# Mutating a nanobody against a bacterial DUF2283 domain-containing protein

Target, the DUF2283 domain-containing protein: MATVTKPSTKTQQIIARVLDIGRQIAQLGNEDIWLSYDREADVLYVNFGNRQKATDTIALNEIGVLLRYQGKKLVGITVLEVSKRVKGEQG

Starting nanobody, numbered sequentially along the chain: QVQLVESGGGLVRTGGSLRLSCAASGSTFSPESFKWYRQAPGLQREWIATILVGGIVRYASSVEGRFTGSRENEETVYLYLNNLEPEDTAVYYCEVFYLNIRRSYWGQGTQVTVSS

Computed backbone of the complex, before any changes:
Amino acid sequence: MATVTKPSTKTQQIIARVLDIGRQIAQLGNEDIWLSYDREADVLYVNFGNRQKATDTIALNEIGVLLRYQGKKLVGITVLEVSKRVKGEQG
Amino acid sequence: QVQLVESGGGLVRTGGSLRLSCAASGSTFSPESFKWYRQAPGLQREWIATILVGGIVRYASSVEGRFTGSRENEETVYLYLNNLEPEDTAVYYCEVFYLNIRRSYWGQGTQVTVSS
Repeated sequence: MATVTKPSTKTQQIIARVLDIGRQIAQLGNEDIWLSYDREADVLYVNFGNRQKATDTIALNEIGVLLRYQGKKLVGITVLEVSKRVKGEQG
Repeated sequence: QVQLVESGGGLVRTGGSLRLSCAASGSTFSPESFKWYRQAPGLQREWIATILVGGIVRYASSVEGRFTGSRENEETVYLYLNNLEPEDTAVYYCEVFYLNIRRSYWGQGTQVTVSS
């Protein structure tokens, strides 16, 4: 090996966080998952599968979550006030 | 193919009100969200509001209480501008976001001018 590159401590911490996120995402189900974060509005969109059209939305207002359905199939979850949440908080 | 049309801008006096509208067309998918921005000459574009499915709206602190967003249907949103001040003078832009194709589209903007 001609070179060995070790990432910075800051980069190592980011990698650890991404690996943990990835492990938990893989547990959400069998479909491809797309995430989109709107930093200005502090909203996270989670989309299951590809090119599915949500037809119904159920608001879980106590926990700030919108469930997005195509018929009876859950196709997405929208999370409000993402950055203000604490571990273990239920709503 | 996606087209986004803003309208409703104009000249109003301080304390006046306007209703801006934004309509998206040209996609078989429903928009996930609409965002309103504004940009005054020489300044950075400023986020104003994000209008989600179900009519849920998130506001920038600078306009909360004075501006109200609403969603007419899946393709059309409004922004009600109340108690306008000269500092609200800007071009107001709408951005539509289609989550299931992972794309956003922007309108051409509508001018709002608030005179003293």

All structures and outcomes here are computed predictions, untested by experiment.

## Mutant 1

V53P+G54L+N100A alters CDR2 and CDR3. V53 rests on target R68, G54 has no stable partner, and N100 touches target R51 and hydrogen-bonds to the Q52 backbone. Predicted affinity stands above that of the starting design, making this the current lead. P53 adds target T57, L54 covers T57 and A59, and A100 forms a backbone-to-backbone hydrogen bond with R51. Extra buried surface and backbone pairing may both contribute.

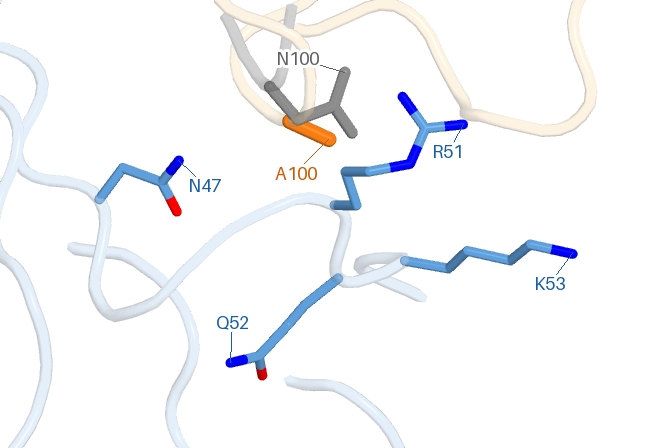
N100A beside target R51 and Q52, with the old side chain gray, the new one orange and the target blue. Here and below, any dashes link polar atoms that lie close in one sampled model; the description keeps to bonds found in a majority of the models.

## Mutant 2

F97L+I101R+R102K changes CDR3, where F97 contacts target W34 and Y45, I101 meets R51, and R102 touches W34 and bonds to the G49 backbone. The binder is predicted to match the current lead, which stays. L97 retains Y45, K102 retains W34 and bonds to N50, and R101 loses R51, perhaps through like-charge repulsion. The changes may be minor or may cancel.

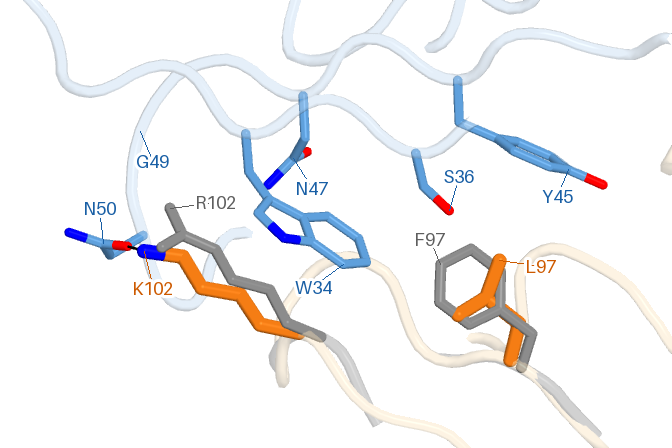
R102K and F97L near target W34, Y45 and N50.

## Mutant 3

S30Y+I56V+I101V replaces a CDR1 serine grazing target A54 and isoleucines touching target L66 (CDR2) and R51 (CDR3). Relative to the current lead, it is expected to bind about the same, and is not kept. Y30 reaches target K53, while the valines preserve the old contacts and V56 adds L80. Both isoleucine sites seem to tolerate a smaller branched side chain.

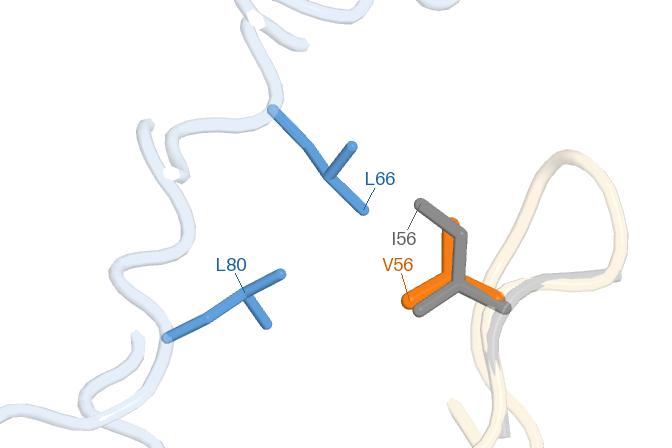
I56V against target L66 and L80.

## Mutant 4

L52Y+A100E enlarges CDR2's L52, which lies on target V43 and Y45, and CDR3's A100, paired with the target R51 backbone. Predicted affinity falls far below that of the current lead. No reliable pose emerges, so crowding at either site is only a guess.

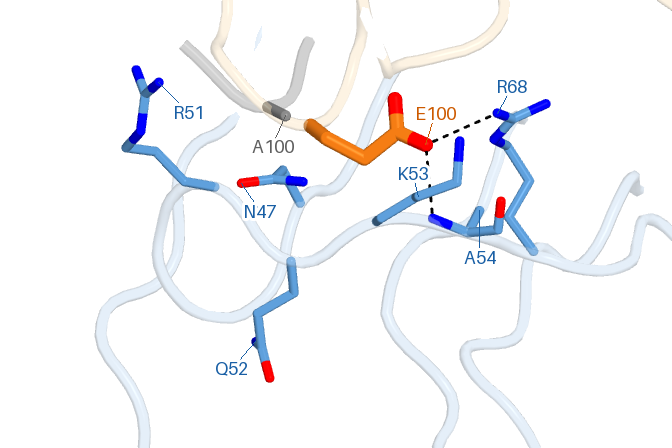
A100E with target R51, Q52 and K53.

## Mutant 5

T50K+L54Q+L99H alters CDR2's T50 (on target A41) and L54 (on T57 and A59), plus CDR3's L99 (on W34, Y45 and N47). The binder is predicted to underperform the current lead by a wide margin. Its placement is uncertain, but more polar side chains may suit these largely nonpolar contacts poorly.

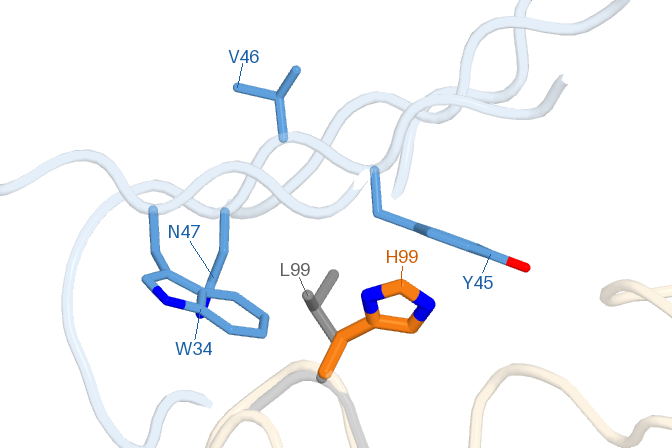
L99H laid onto the earlier design's pose, near target W34, Y45 and N47.

## Mutant 6

P53G+I101R removes the proline touching target T57 and R68 and the isoleucine touching R51. Relative to the current lead, it is predicted to bind worse. Neither replacement holds a contact, and A100 comes away from target R51. Since I101R also appears in the neutral mutant 2, suspicion falls on glycine, which sheds packing and may loosen CDR2.

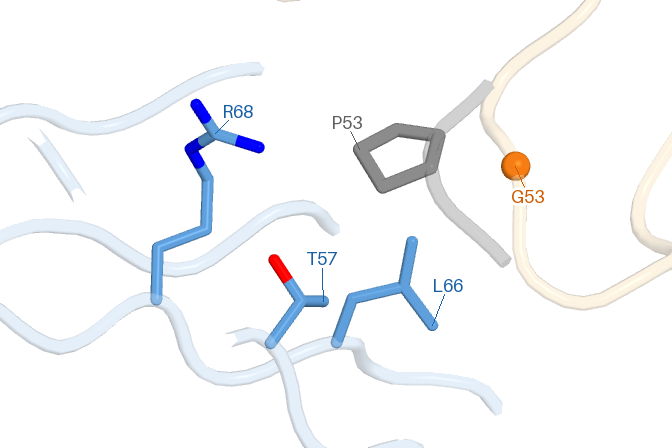
P53G near target T57, L66 and R68.

## Mutant 7

S33T+P53L+R102G spans all three loops. S33 hydrogen-bonds to target Y45, P53 touches T57 and R68, and R102 engages W34 and G49. Modelled affinity stands below that of the current lead. T33 and L53 keep their partners, but G102 has none. The binder also loses R58's salt bridge to target E81 and A100's backbone bond, so the cost may be shared among loops.

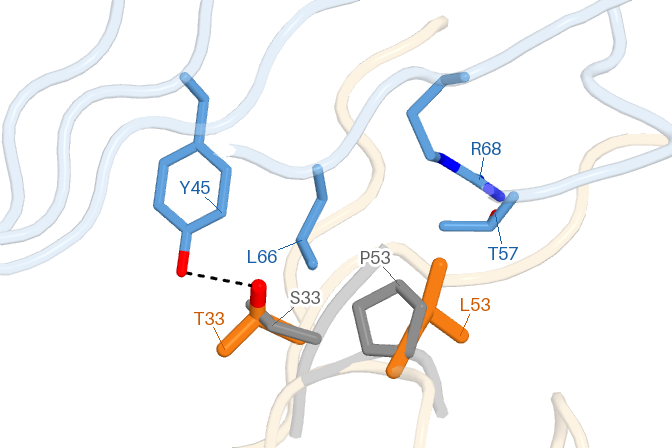
P53L and S33T near target Y45, T57 and R68.

## Mutant 8

E32Y+R58W puts aromatics in place of CDR1's E32, salt-bridged to target R68, and CDR2's R58, salt-bridged to target E81. The binder is expected to underperform the current lead badly. The model cannot settle on a pose. Neither ring can supply the missing charge, a plausible cause, though added bulk may matter too.

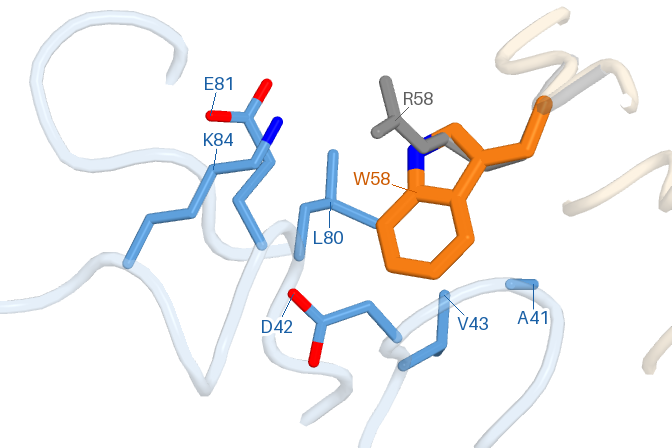
R58W laid onto the earlier design's pose, near target A41, E81 and K84.

## Mutant 9

L54F+L99W+R102K replaces the leucines on target T57/A59 and W34/Y45/N47, and the arginine on W34/G49. Relative to the current lead, its computed binding is weaker. F54 spreads onto target I58 and L66, but W99 abandons W34 and Y45 for R68, keeping N47. K102 holds only W34. The indole may fit poorly where leucine sat.

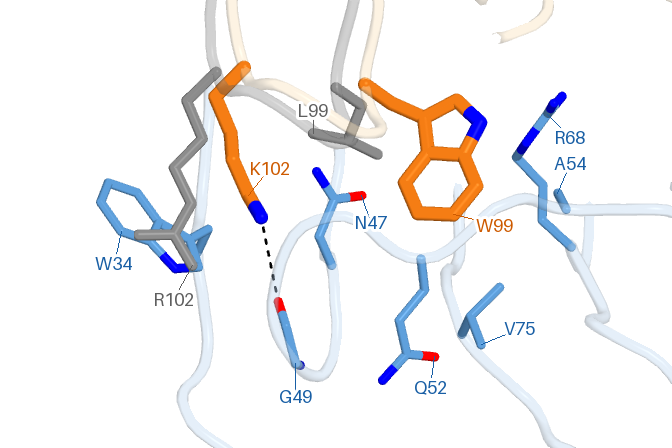
L99W and R102K near target W34, N47 and R68.

## Mutant 10

E32D+S33A trims CDR1. E32 touches target Y45, salt-bridges R68 and hydrogen-bonds to T78, while S33 hydrogen-bonds to Y45. Predicted affinity stands above that of the current lead, and this mutant takes over. D32 gives up T78 but keeps the salt bridge, and A33 lies against Y45. Binder S30 now packs against target A54 and P31's backbone bonds to R68, suggesting that smaller side chains let the loop sit closer.

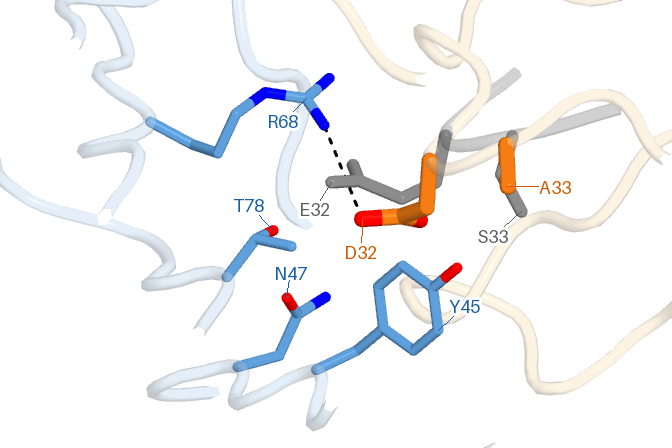
E32D and S33A near target Y45, R68 and T78.

## Mutant 11

D32V+R102S replaces the aspartate paired with target R68 and the arginine now touching W34 and N50. The binder is predicted to fall far short of the current lead. V32 still meets Y45 but cannot form a salt bridge, S102 only brushes W34, and A100's backbone bond disappears. Lost charge pairing and lost reach could both be responsible.

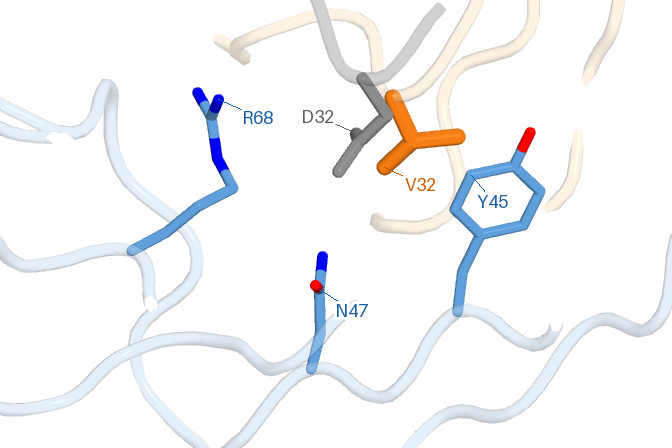
D32V beside target Y45 and R68.

## Mutant 12

T28I+D32E+L54G changes T28, which skims target K53, and reverts D32 (on Y45 and R68) and L54 (on T57, I58 and A59). Relative to the current lead, it is expected to bind worse. I28's backbone bonds to K53 and E32 keeps the salt bridge, but G54 leaves its patch bare and binder S30, P31 and A33 lose contacts. This fits a preference for aspartate at 32 and leucine at 54, without separating them.

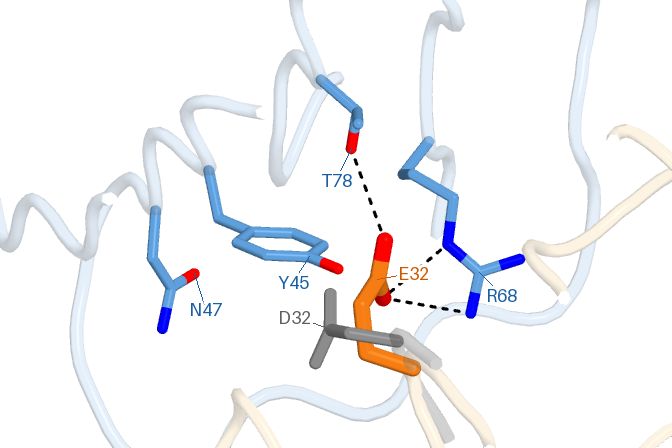
D32E near target Y45, R68 and T78.

## Mutant 13

R58S+L99Y replaces the arginine paired with target E81 and the leucine lying across W34, Y45, V46 and N47. Computed affinity stands far below that of the current lead. S58 loses the salt bridge, while Y99 leaves Y45 and bonds to the target's W34 and L35 backbone. Those new bonds apparently cannot repay the lost charge pair and packing.

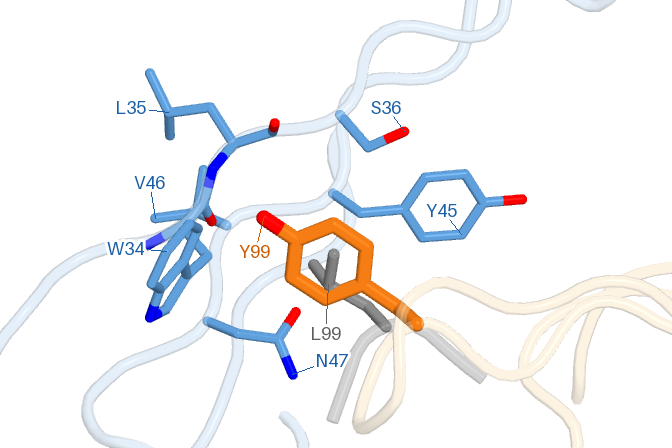
Target W34, L35 and Y45 around L99Y.

## Mutant 14

F29Q+F97Y makes both sites more polar. CDR1's F29 covers target R51, Q52 and K53, and F97 touches S36 and Y45. The binder is predicted to underperform the current lead. Y97 gains a hydrogen bond to S36, but Q29 merely grazes R51 and A100's backbone bond is lost. The F29 ring probably helps by covering the nonpolar stems of those polar target residues.

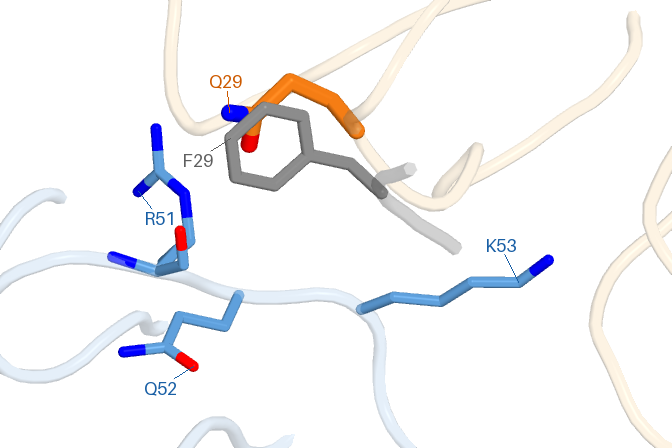
F29Q beside target R51, Q52 and K53.

## Mutant 15

P31R+A100Y+R102K alters P31 and A100, whose backbones bond to target R68 and R51 respectively, and R102, on W34 and N50. Relative to the current lead, it is predicted to bind much worse. Both backbone bonds vanish, and K102 keeps only W34. Y100 occupies target R51 and Q52 while binder F29 loses them, suggesting that the rings compete for space.

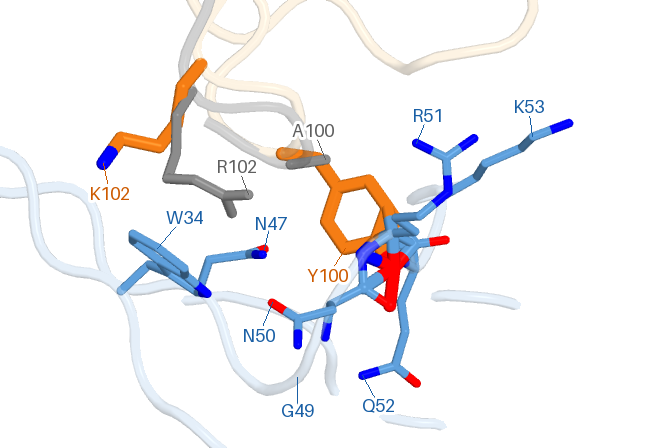
A100Y and R102K near target W34, R51 and Q52.

## Mutant 16

F97L+L99M+R103E changes CDR3's F97 (on target S36 and Y45), L99 (on W34, Y45, V46 and N47) and R103, which has no lasting contact. Predicted affinity stands above that of the current lead, so these mutations are kept. L97 retains Y45, and M99 spans W34, S36, Y45 and N47. Flexible methionine may fill room freed by the smaller L97. E103 makes no stable contact, leaving any contribution from it unexplained.

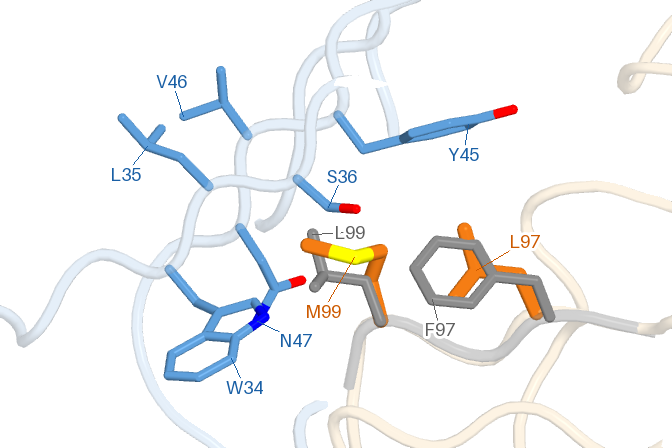
L99M and F97L near target W34, S36 and Y45.

## The final design and what the target wants

Mutant 16 is the overall best, carrying E32D+S33A+V53P+G54L+F97L+L99M+N100A+R103E. It is predicted to bind far better than the start, with a confidently modelled interface.

Final sequence: QVQLVESGGGLVRTGGSLRLSCAASGSTFSPDAFKWYRQAPGLQREWIATILPLGIVRYASSVEGRFTGSRENEETVYLYLNNLEPEDTAVYYCEVLYMAIRESYWGQGTQVTVSS

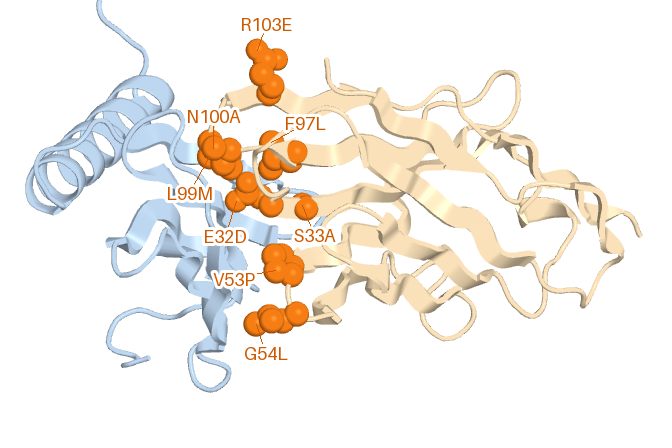
The final complex, target pale blue and binder pale orange, with side chains that differ from the start as orange spheres.

Mutations always come in groups, so individual preferences remain inferences. The predictions favor nonpolar packing around target Y45, supplied by binder A33, L52, L97 and M99, with P53 and L54 covering target T57 and its surroundings. They favor complementary charges too: binder D32 with target R68, R58 with E81, and the never-mutated K35 with D38. The target's R51–K53 loop appears to want an aromatic at binder position 29 and a small residue at 100 that permits backbone pairing, while target W34 suits a long side chain at 102.

The predictions favor avoiding uncharged residues at binder positions 32 and 58, glycine at 53 or 54, rings at 99 and bulk at 100. Conservative swaps at 56 and 101 appear tolerated.